# Editing a minibinder against a Caulobacterales copper-binding protein

The surface this binder covers on a Caulobacterales copper-binding protein centres on a short, arginine-bearing helix, flanked by loops with prolines and lysines. The binder is an 86-residue miniprotein with three helices.

Target: MKTQILAPVVAIALLASSTADAHHAFNMYDATTLSLTGTVKTWVWKNPHAMMDLVATMPDGSTQQWQIELSAPNIIGRRGWNKDSIKVGDKLPVTIHPMKDGSKYGLLMTATRPDGQVLKDKA

Starting binder: MDFYDKLSPKQKLMLEEWYDDLIEDFAEEMLEFYKKNKDDENYGETAVEAFQKYDKENFDVDYSEEEKQIYKYLFKIFREEIEKEQ

The predicted pose of the binder on its target:
Amino acid sequence: MKTQILAPVVAIALLASSTADAHHAFNMYDATTLSLTGTVKTWVWKNPHAMMDLVATMPDGSTQQWQIELSAPNIIGRRGWNKDSIKVGDKLPVTIHPMKDGSKYGLLMTATRPDGQVLKDKA
Amino acid sequence: MDFYDKLSPKQKLMLEEWYDDLIEDFAEEMLEFYKKNKDDENYGETAVEAFQKYDKENFDVDYSEEEKQIYKYLFKIFREEIEKEQ
Repeated sequence: MKTQILAPVVAIALLASSTADAHHAFNMYDATTLSLTGTVKTWVWKNPHAMMDLVATMPDGSTQQWQIELSAPNIIGRRGWNKDSIKVGDKLPVTIHPMKDGSKYGLLMTATRPDGQVLKDKA
Repeated sequence: MDFYDKLSPKQKLMLEEWYDDLIEDFAEEMLEFYKKNKDDENYGETAVEAFQKYDKENFDVDYSEEEKQIYKYLFKIFREEIEKEQ
């Protein structure tokens, strides 16, 4: 039982591709994607998860405030992110995995910075 | 009863997610650390200190005390699994 969470280094390749999708996809996030464009209201660069609040303009012209969770800074830092990747006031196109329950909370897949750089987190 | 057995179901899921991220993003760094430090009596503590220092310097991030305990456990488990594979 104690070793069930252990998918160790070399043997992990045997598990990772299918297990990652199954383990993470069935929790509280929808596997589908949603594209939003909005203005960053807050940006927090802190473990265990970076976070942003985005005021999105929806296709029907209405606005919604979304809370968007990222992976931990020490993880996404290795993927090209840093504390200045997002700034309050930035207008960002993002793609997310929204919550299955319909709340305005999602897990970030991509963000496109004002300079056009695409930053990636979870697939 | 060890560290893992005291975790809630939610905490166990978080630990599994962090371990997968560790494997994807830290594996080479952890292997290099292992090669240099495998006989250290305080391996988990030494690893946390080294990786916290690196992450602070490179990403301007600090670990919480809870995260340090989780990482200490994960680093020791990673060493054990490397040793089984050798």

All structures and outcomes here come from computation, not experiment. Each variant is made from the parent, the best design so far, and its edits carry forward only if it improves on that parent.

## Phe59→Tyr

Phe59→Tyr is predicted to preserve affinity. On helix 2, tyrosine keeps the backbone hydrogen bond to target Trp45 and the packing against Gly77 and Arg78, but not Asn74. Binder Asp60 gains a salt bridge to target Lys83. Either aromatic ring seems acceptable.

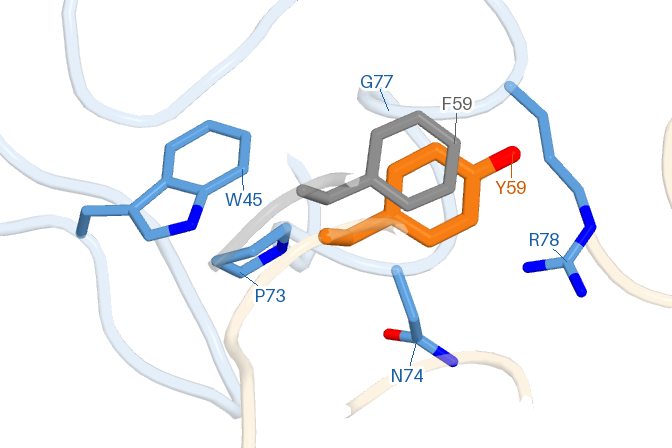
Phe59→Tyr, with the old side chain gray, the new one orange, and target residues including Trp45 and Arg78 blue. Each close-up shows one of several predicted models, with close polar atoms joined by dashes; the discussion ignores those that don't recur across predictions.

## Glu17→Ile and Asp60→Ile

Judged against the parent, the Glu17→Ile, Asp60→Ile variant has a looser predicted hold. Position 17, on helix 1, loses its salt bridge to target Lys122, while loop position 60 still touches target Lys83. Removing acids beside lysines plausibly costs attraction.

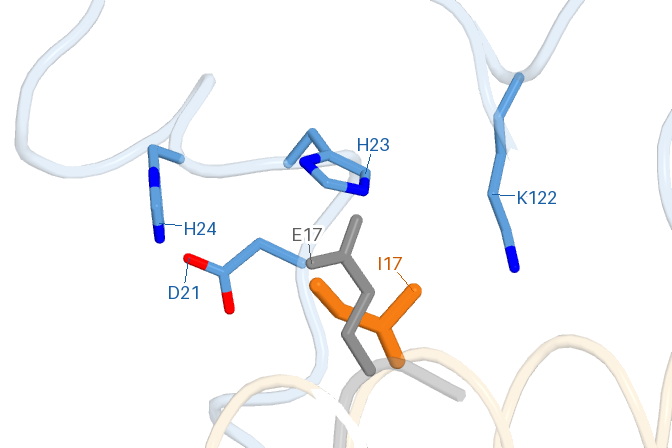
Glu17→Ile with target His23, His24 and Lys122.

## Phe26→Ala and Glu67→Val

Phe26→Ala with Glu67→Val versus the parent: a large predicted advantage to the parent. On helix 1, alanine reaches target Arg78 but no longer Ile75. On helix 3, valine loses the hydrogen bond to target Asn47 and the contact with Pro48. Either change could be responsible.

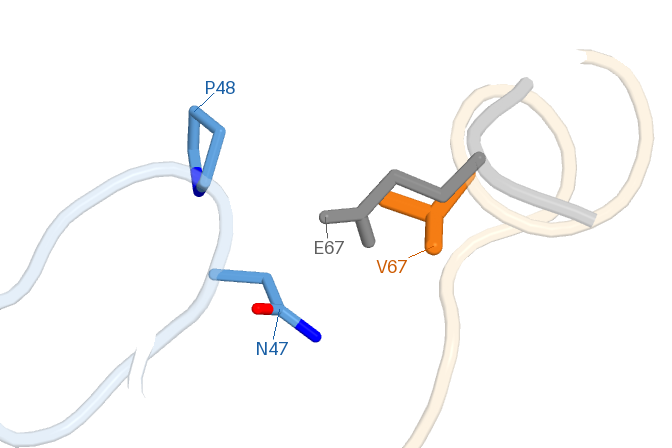
Glu67→Val with target Asn47 and Pro48.

## Asp60→Glu

Asp60→Glu is computed to leave affinity about the same. The longer side chain keeps its charge and still rests against target Lys83, so the loop apparently has room for it.

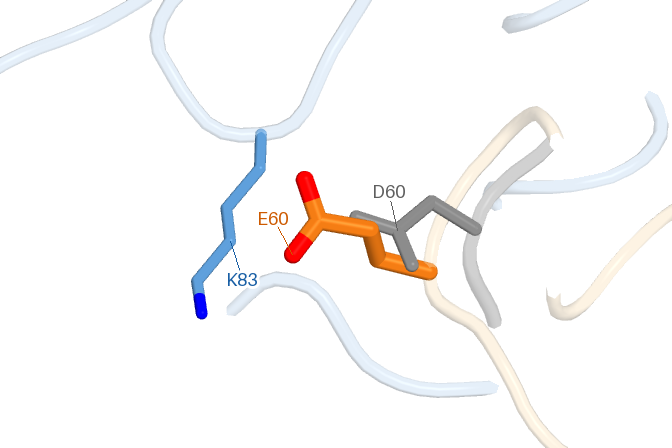
Asp60→Glu with target Lys83.

## Glu17→Lys and Glu81→Asp

With Glu17→Lys and Glu81→Asp, the modelled hold is far looser than the parent's. No reliable complex emerges, so only the old contacts offer clues. Lysine might repel target Lys122, formerly Glu17's partner, while shortening Glu81 on helix 3 might cost its contact with target Pro8.

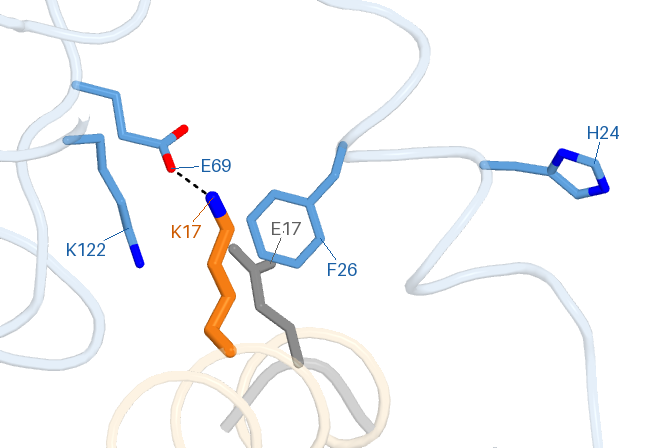
Glu17→Lys with target Glu69 and Lys122.

## Glu67→Leu and Glu81→Asp

Against Glu67→Leu with Glu81→Asp, the parent has a large advantage in predicted binding. The variant's placement is uncertain. Leucine cannot reproduce Glu67's hydrogen bond to target Asn47, but Glu81→Asp, shared with the previous variant, may also contribute.

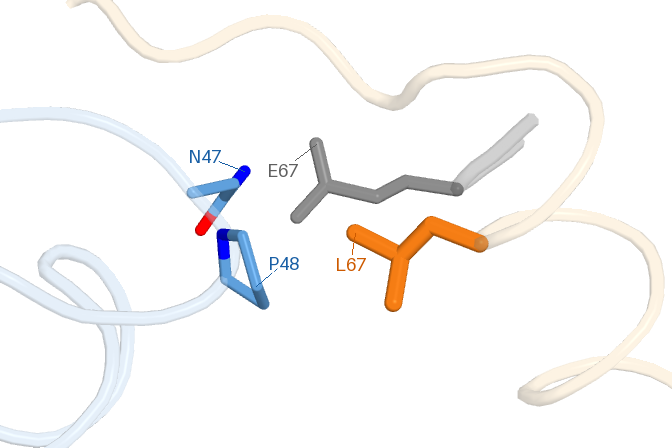
Glu67→Leu with target Asn47 and Pro48.

## Glu16→Arg and Glu29→Ile

The helix 1 pair Glu16→Arg and Glu29→Ile is predicted to lower affinity sharply. Position 16, previously without a stable partner, only grazes target Ala13, while isoleucine gives up the salt bridge to target Arg78. The binder shifts and its Glu24 loses target Arg79, suggesting that weakened charge pairing is part of the cost.

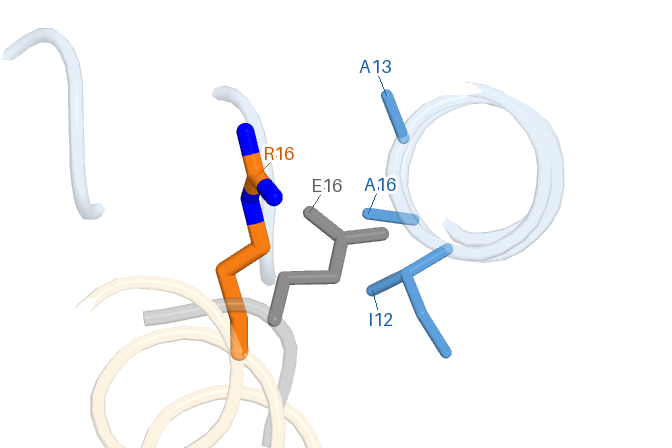
Glu16→Arg with target Ile12, Ala13 and Ala16, the old binder overlaid on the new pose.

## Leu15→Phe and Ile77→Leu

With Leu15→Phe and Ile77→Leu, the expected hold is neither firmer nor looser. Binder position 15, on helix 1, loses its contact with target Ile5, which therefore looks dispensable. Position 77, on helix 3, has no lasting contact before or after.

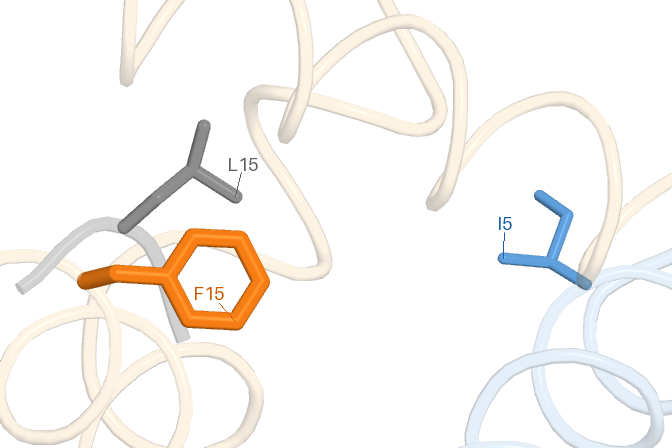
Leu15→Phe with target Ile5.

## Ile23→Tyr

Ile23→Tyr versus the parent: a tie in predicted binding. This helix 1 isoleucine only brushes target Val9, and tyrosine finds no consistent partner, so there seems to be little at stake.

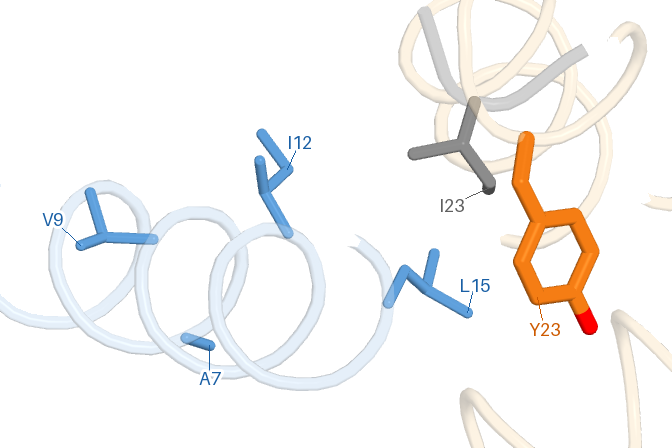
Ile23→Tyr with target Val9 and Ile12.

## Tyr4→Phe and Glu67→Ile

Tyr4→Phe with Glu67→Ile is computed to lower affinity greatly, and yields no dependable binding arrangement. Tyr4 lies in a loop with no regular target contact, so suspicion falls on replacing Glu67, the hydrogen-bonding partner of target Asn47, though the pair cannot prove it.

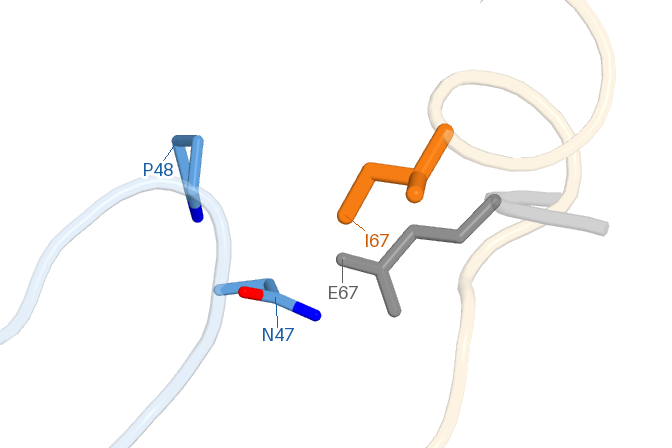
Glu67→Ile with target Asn47 and Pro48.

## Glu67→Asn

Judged against the parent, Glu67→Asn has a far looser predicted hold. There is no trustworthy complex to inspect, but this edit isolates position 67. Asparagine is polar, yet shorter and neutral, so the site at target Asn47 and Pro48 probably needs glutamate's reach, its charge, or both.

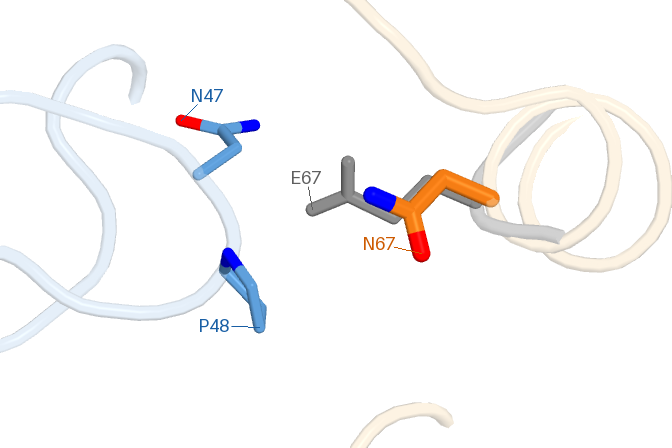
Glu67→Asn with target Asn47 and Pro48, the variant overlaid on the parent's pose.

## Ile23→Lys and Tyr71→Leu

Ile23→Lys with Tyr71→Leu leaves the parent far ahead in predicted binding, and the variant cannot be placed reliably. Leucine lacks the hydroxyl that likely lets Tyr71, on helix 3, hydrogen-bond to target Asn74. Position 23 tolerates tyrosine, but a charged lysine could disturb the binder's own packing.

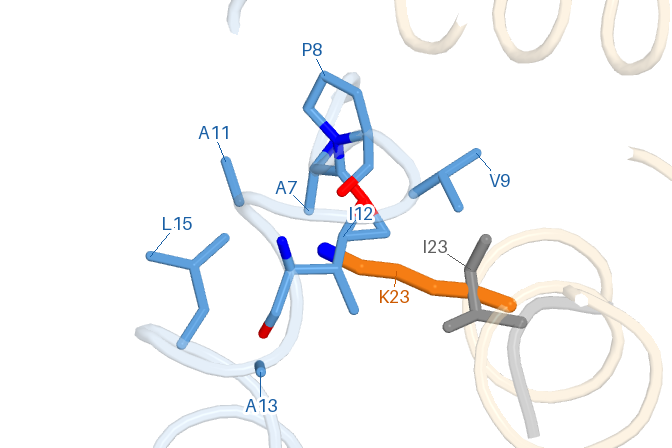
Ile23→Lys with target Val9 and Ile12, the variant overlaid on the parent's pose.

## Tyr63→Leu

Tyr63→Leu is predicted to reduce affinity severely. The loop tyrosine lies against target Asn74, whereas leucine merely skims Asn47. Binder Val61 also loses target Asn74, and binder Glu67 loses its hydrogen bond to target Asn47. The ring may hold its neighbours in position.

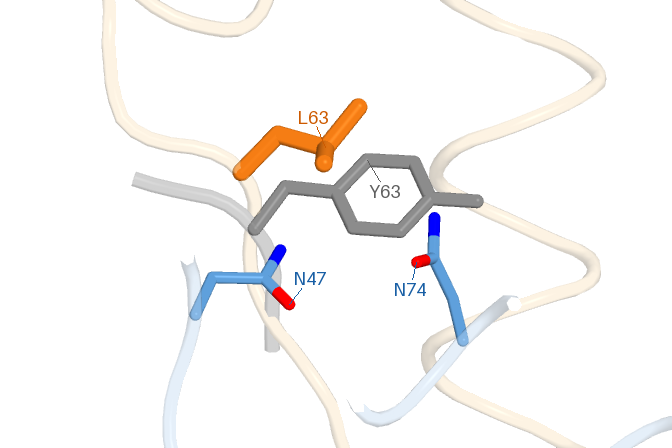
Tyr63→Leu with target Asn47 and Asn74.

## Glu16→Tyr and Glu29→Tyr

With Glu16→Tyr and Glu29→Tyr, the modelled hold is looser than the parent's. Tyr16 finds target Ala22 and His23, but Tyr29 abandons target Arg78. Binder Glu24 and Asp25 lose their salt bridges to target Arg79, and binder Phe26 leaves target Ile75. New packing elsewhere apparently cannot repay losses along the target helix.

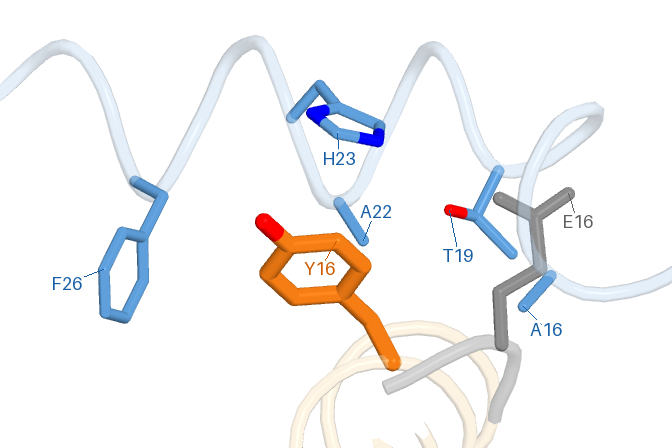
Glu16→Tyr with target Ala22 and His23, the old binder overlaid on the new pose.

## Trp18→Tyr and Asp25→Val

Trp18→Tyr with Asp25→Val versus the parent: the predicted advantage goes to the variant, which becomes the new parent. On helix 1, valine trades a salt bridge with target Arg79 for packing against Ile75 and Arg78. Tyr18 lightly touches target Pro48 and Ala72, where tryptophan had no stable contact, and binder Asp60 gains a salt bridge to target Lys83.

Covering isoleucine and the hydrocarbon stem of arginine may be worth more than an exposed charge pair, although neither edit can be credited alone.

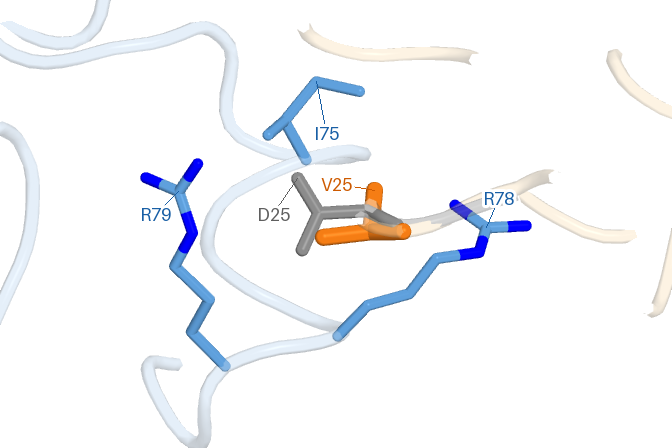
Asp25→Val with target Ile75, Arg78 and Arg79, the old binder overlaid on the new pose.

## Glu17→Tyr and Asp60→Leu

Glu17→Tyr with Asp60→Leu is computed to fall far below the new parent in affinity. Tyr17 loses the salt bridge to target Lys122, and Leu60 touches target Lys83 without pairing with its charge. As with the earlier isoleucines, removing these acids together appears costly.

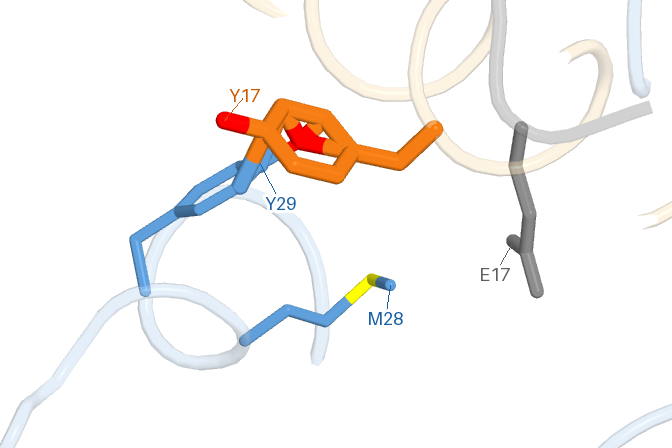
Glu17→Tyr with target Met28 and Tyr29, the old binder overlaid on the new pose.

## Glu29→Leu and Phe59→Lys

Judged against the parent, Glu29→Leu with Phe59→Lys has a much looser expected hold, and no convincing complex forms. Both original residues meet target Arg78, so removing an acid while replacing a ring with a positive charge could turn attraction into repulsion.

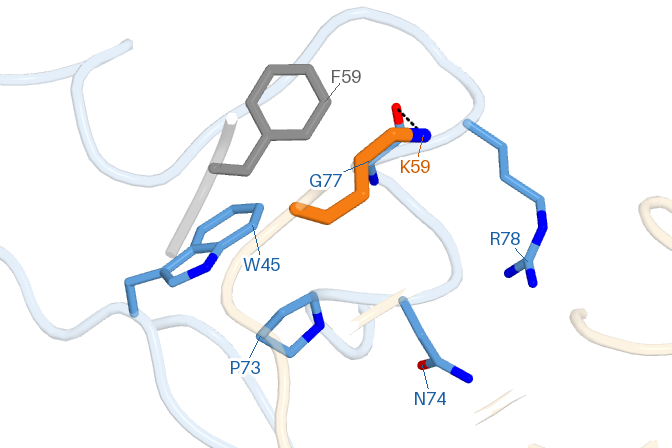
Phe59→Lys with target Trp45, Asn74 and Arg78.

## Asp55→Thr and Phe59→Gln

Asp55→Thr with Phe59→Gln versus the parent: a large predicted advantage to the parent. The variant's position is unresolved. In the parent, Asp55 hydrogen-bonds to target Asn74 and pairs with Arg78, and binder Phe59 lies against both. These helix 2 edits remove a charge and a ring, and either may matter.

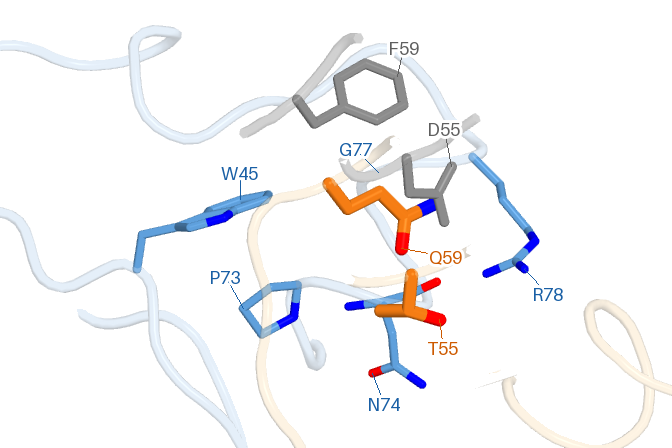
Phe59→Gln and Asp55→Thr with target Trp45, Asn74 and Arg78.

## Met14→Leu

Met14→Leu is predicted to enhance affinity and is carried forward. Both side chains sit against target Pro48, but the binder shifts: its Glu17 gains a hydrogen bond to target His49, its Tyr18 settles onto target Ala72, and its Val61 loses a contact with target Trp45. Branched, less flexible leucine may seat helix 1 better.

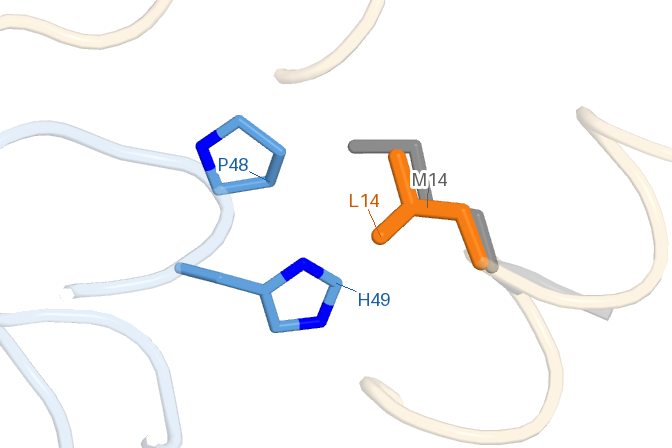
Met14→Leu with target Pro48 and His49, the old binder overlaid on the new pose.

## What this target wants

The best design combines Met14→Leu, Trp18→Tyr and Asp25→Val. It has a confidently modelled interface and is predicted to bind far better than the starting binder.

Final binder: MDFYDKLSPKQKLLLEEYYDDLIEVFAEEMLEFYKKNKDDENYGETAVEAFQKYDKENFDVDYSEEEKQIYKYLFKIFREEIEKEQ

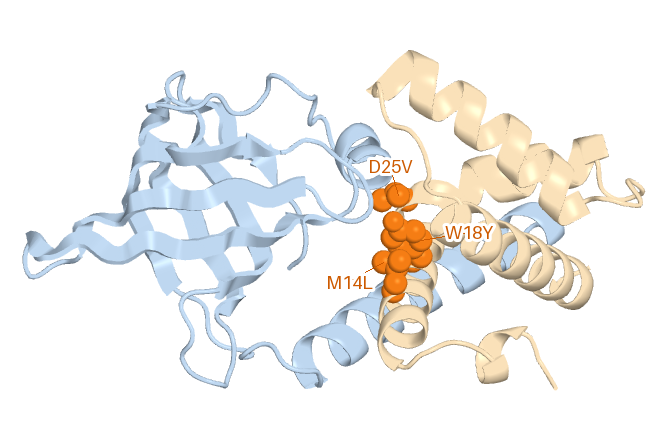
The final complex, with the target pale blue, the binder pale orange, and binder Leu14, Tyr18 and Val25 as orange spheres.

The predictions favor nonpolar packing bordered by acids. On helix 1, that means leucine at 14 against target Pro48, tyrosine at 18 against target Ala72, and valine at 25 with phenylalanine at 26 over target Ile75 and Arg78. Acids at binder positions 21, 24 and 60 meet target Lys122, Arg79 and Lys83 respectively, while those at 29 and 55 share target Arg78. Binder Glu17 ends up hydrogen-bonded to target His49.

Around target Asn47 and Asn74, the predictions favor glutamate at binder position 67, an aromatic ring at 59, and tyrosines at 63 and 71. Single edits make the clearest case for keeping Glu67 and Tyr63, although Tyr63 is not among the final direct contacts.

They disfavor stripping the acids at 17 and 60 together, nonpolar or shorter residues at 67, and new peripheral contacts gained at the expense of the target helix. Position 25 is the exception among the acids: alongside Tyr18, a small hydrophobic side chain is favored there over a salt bridge.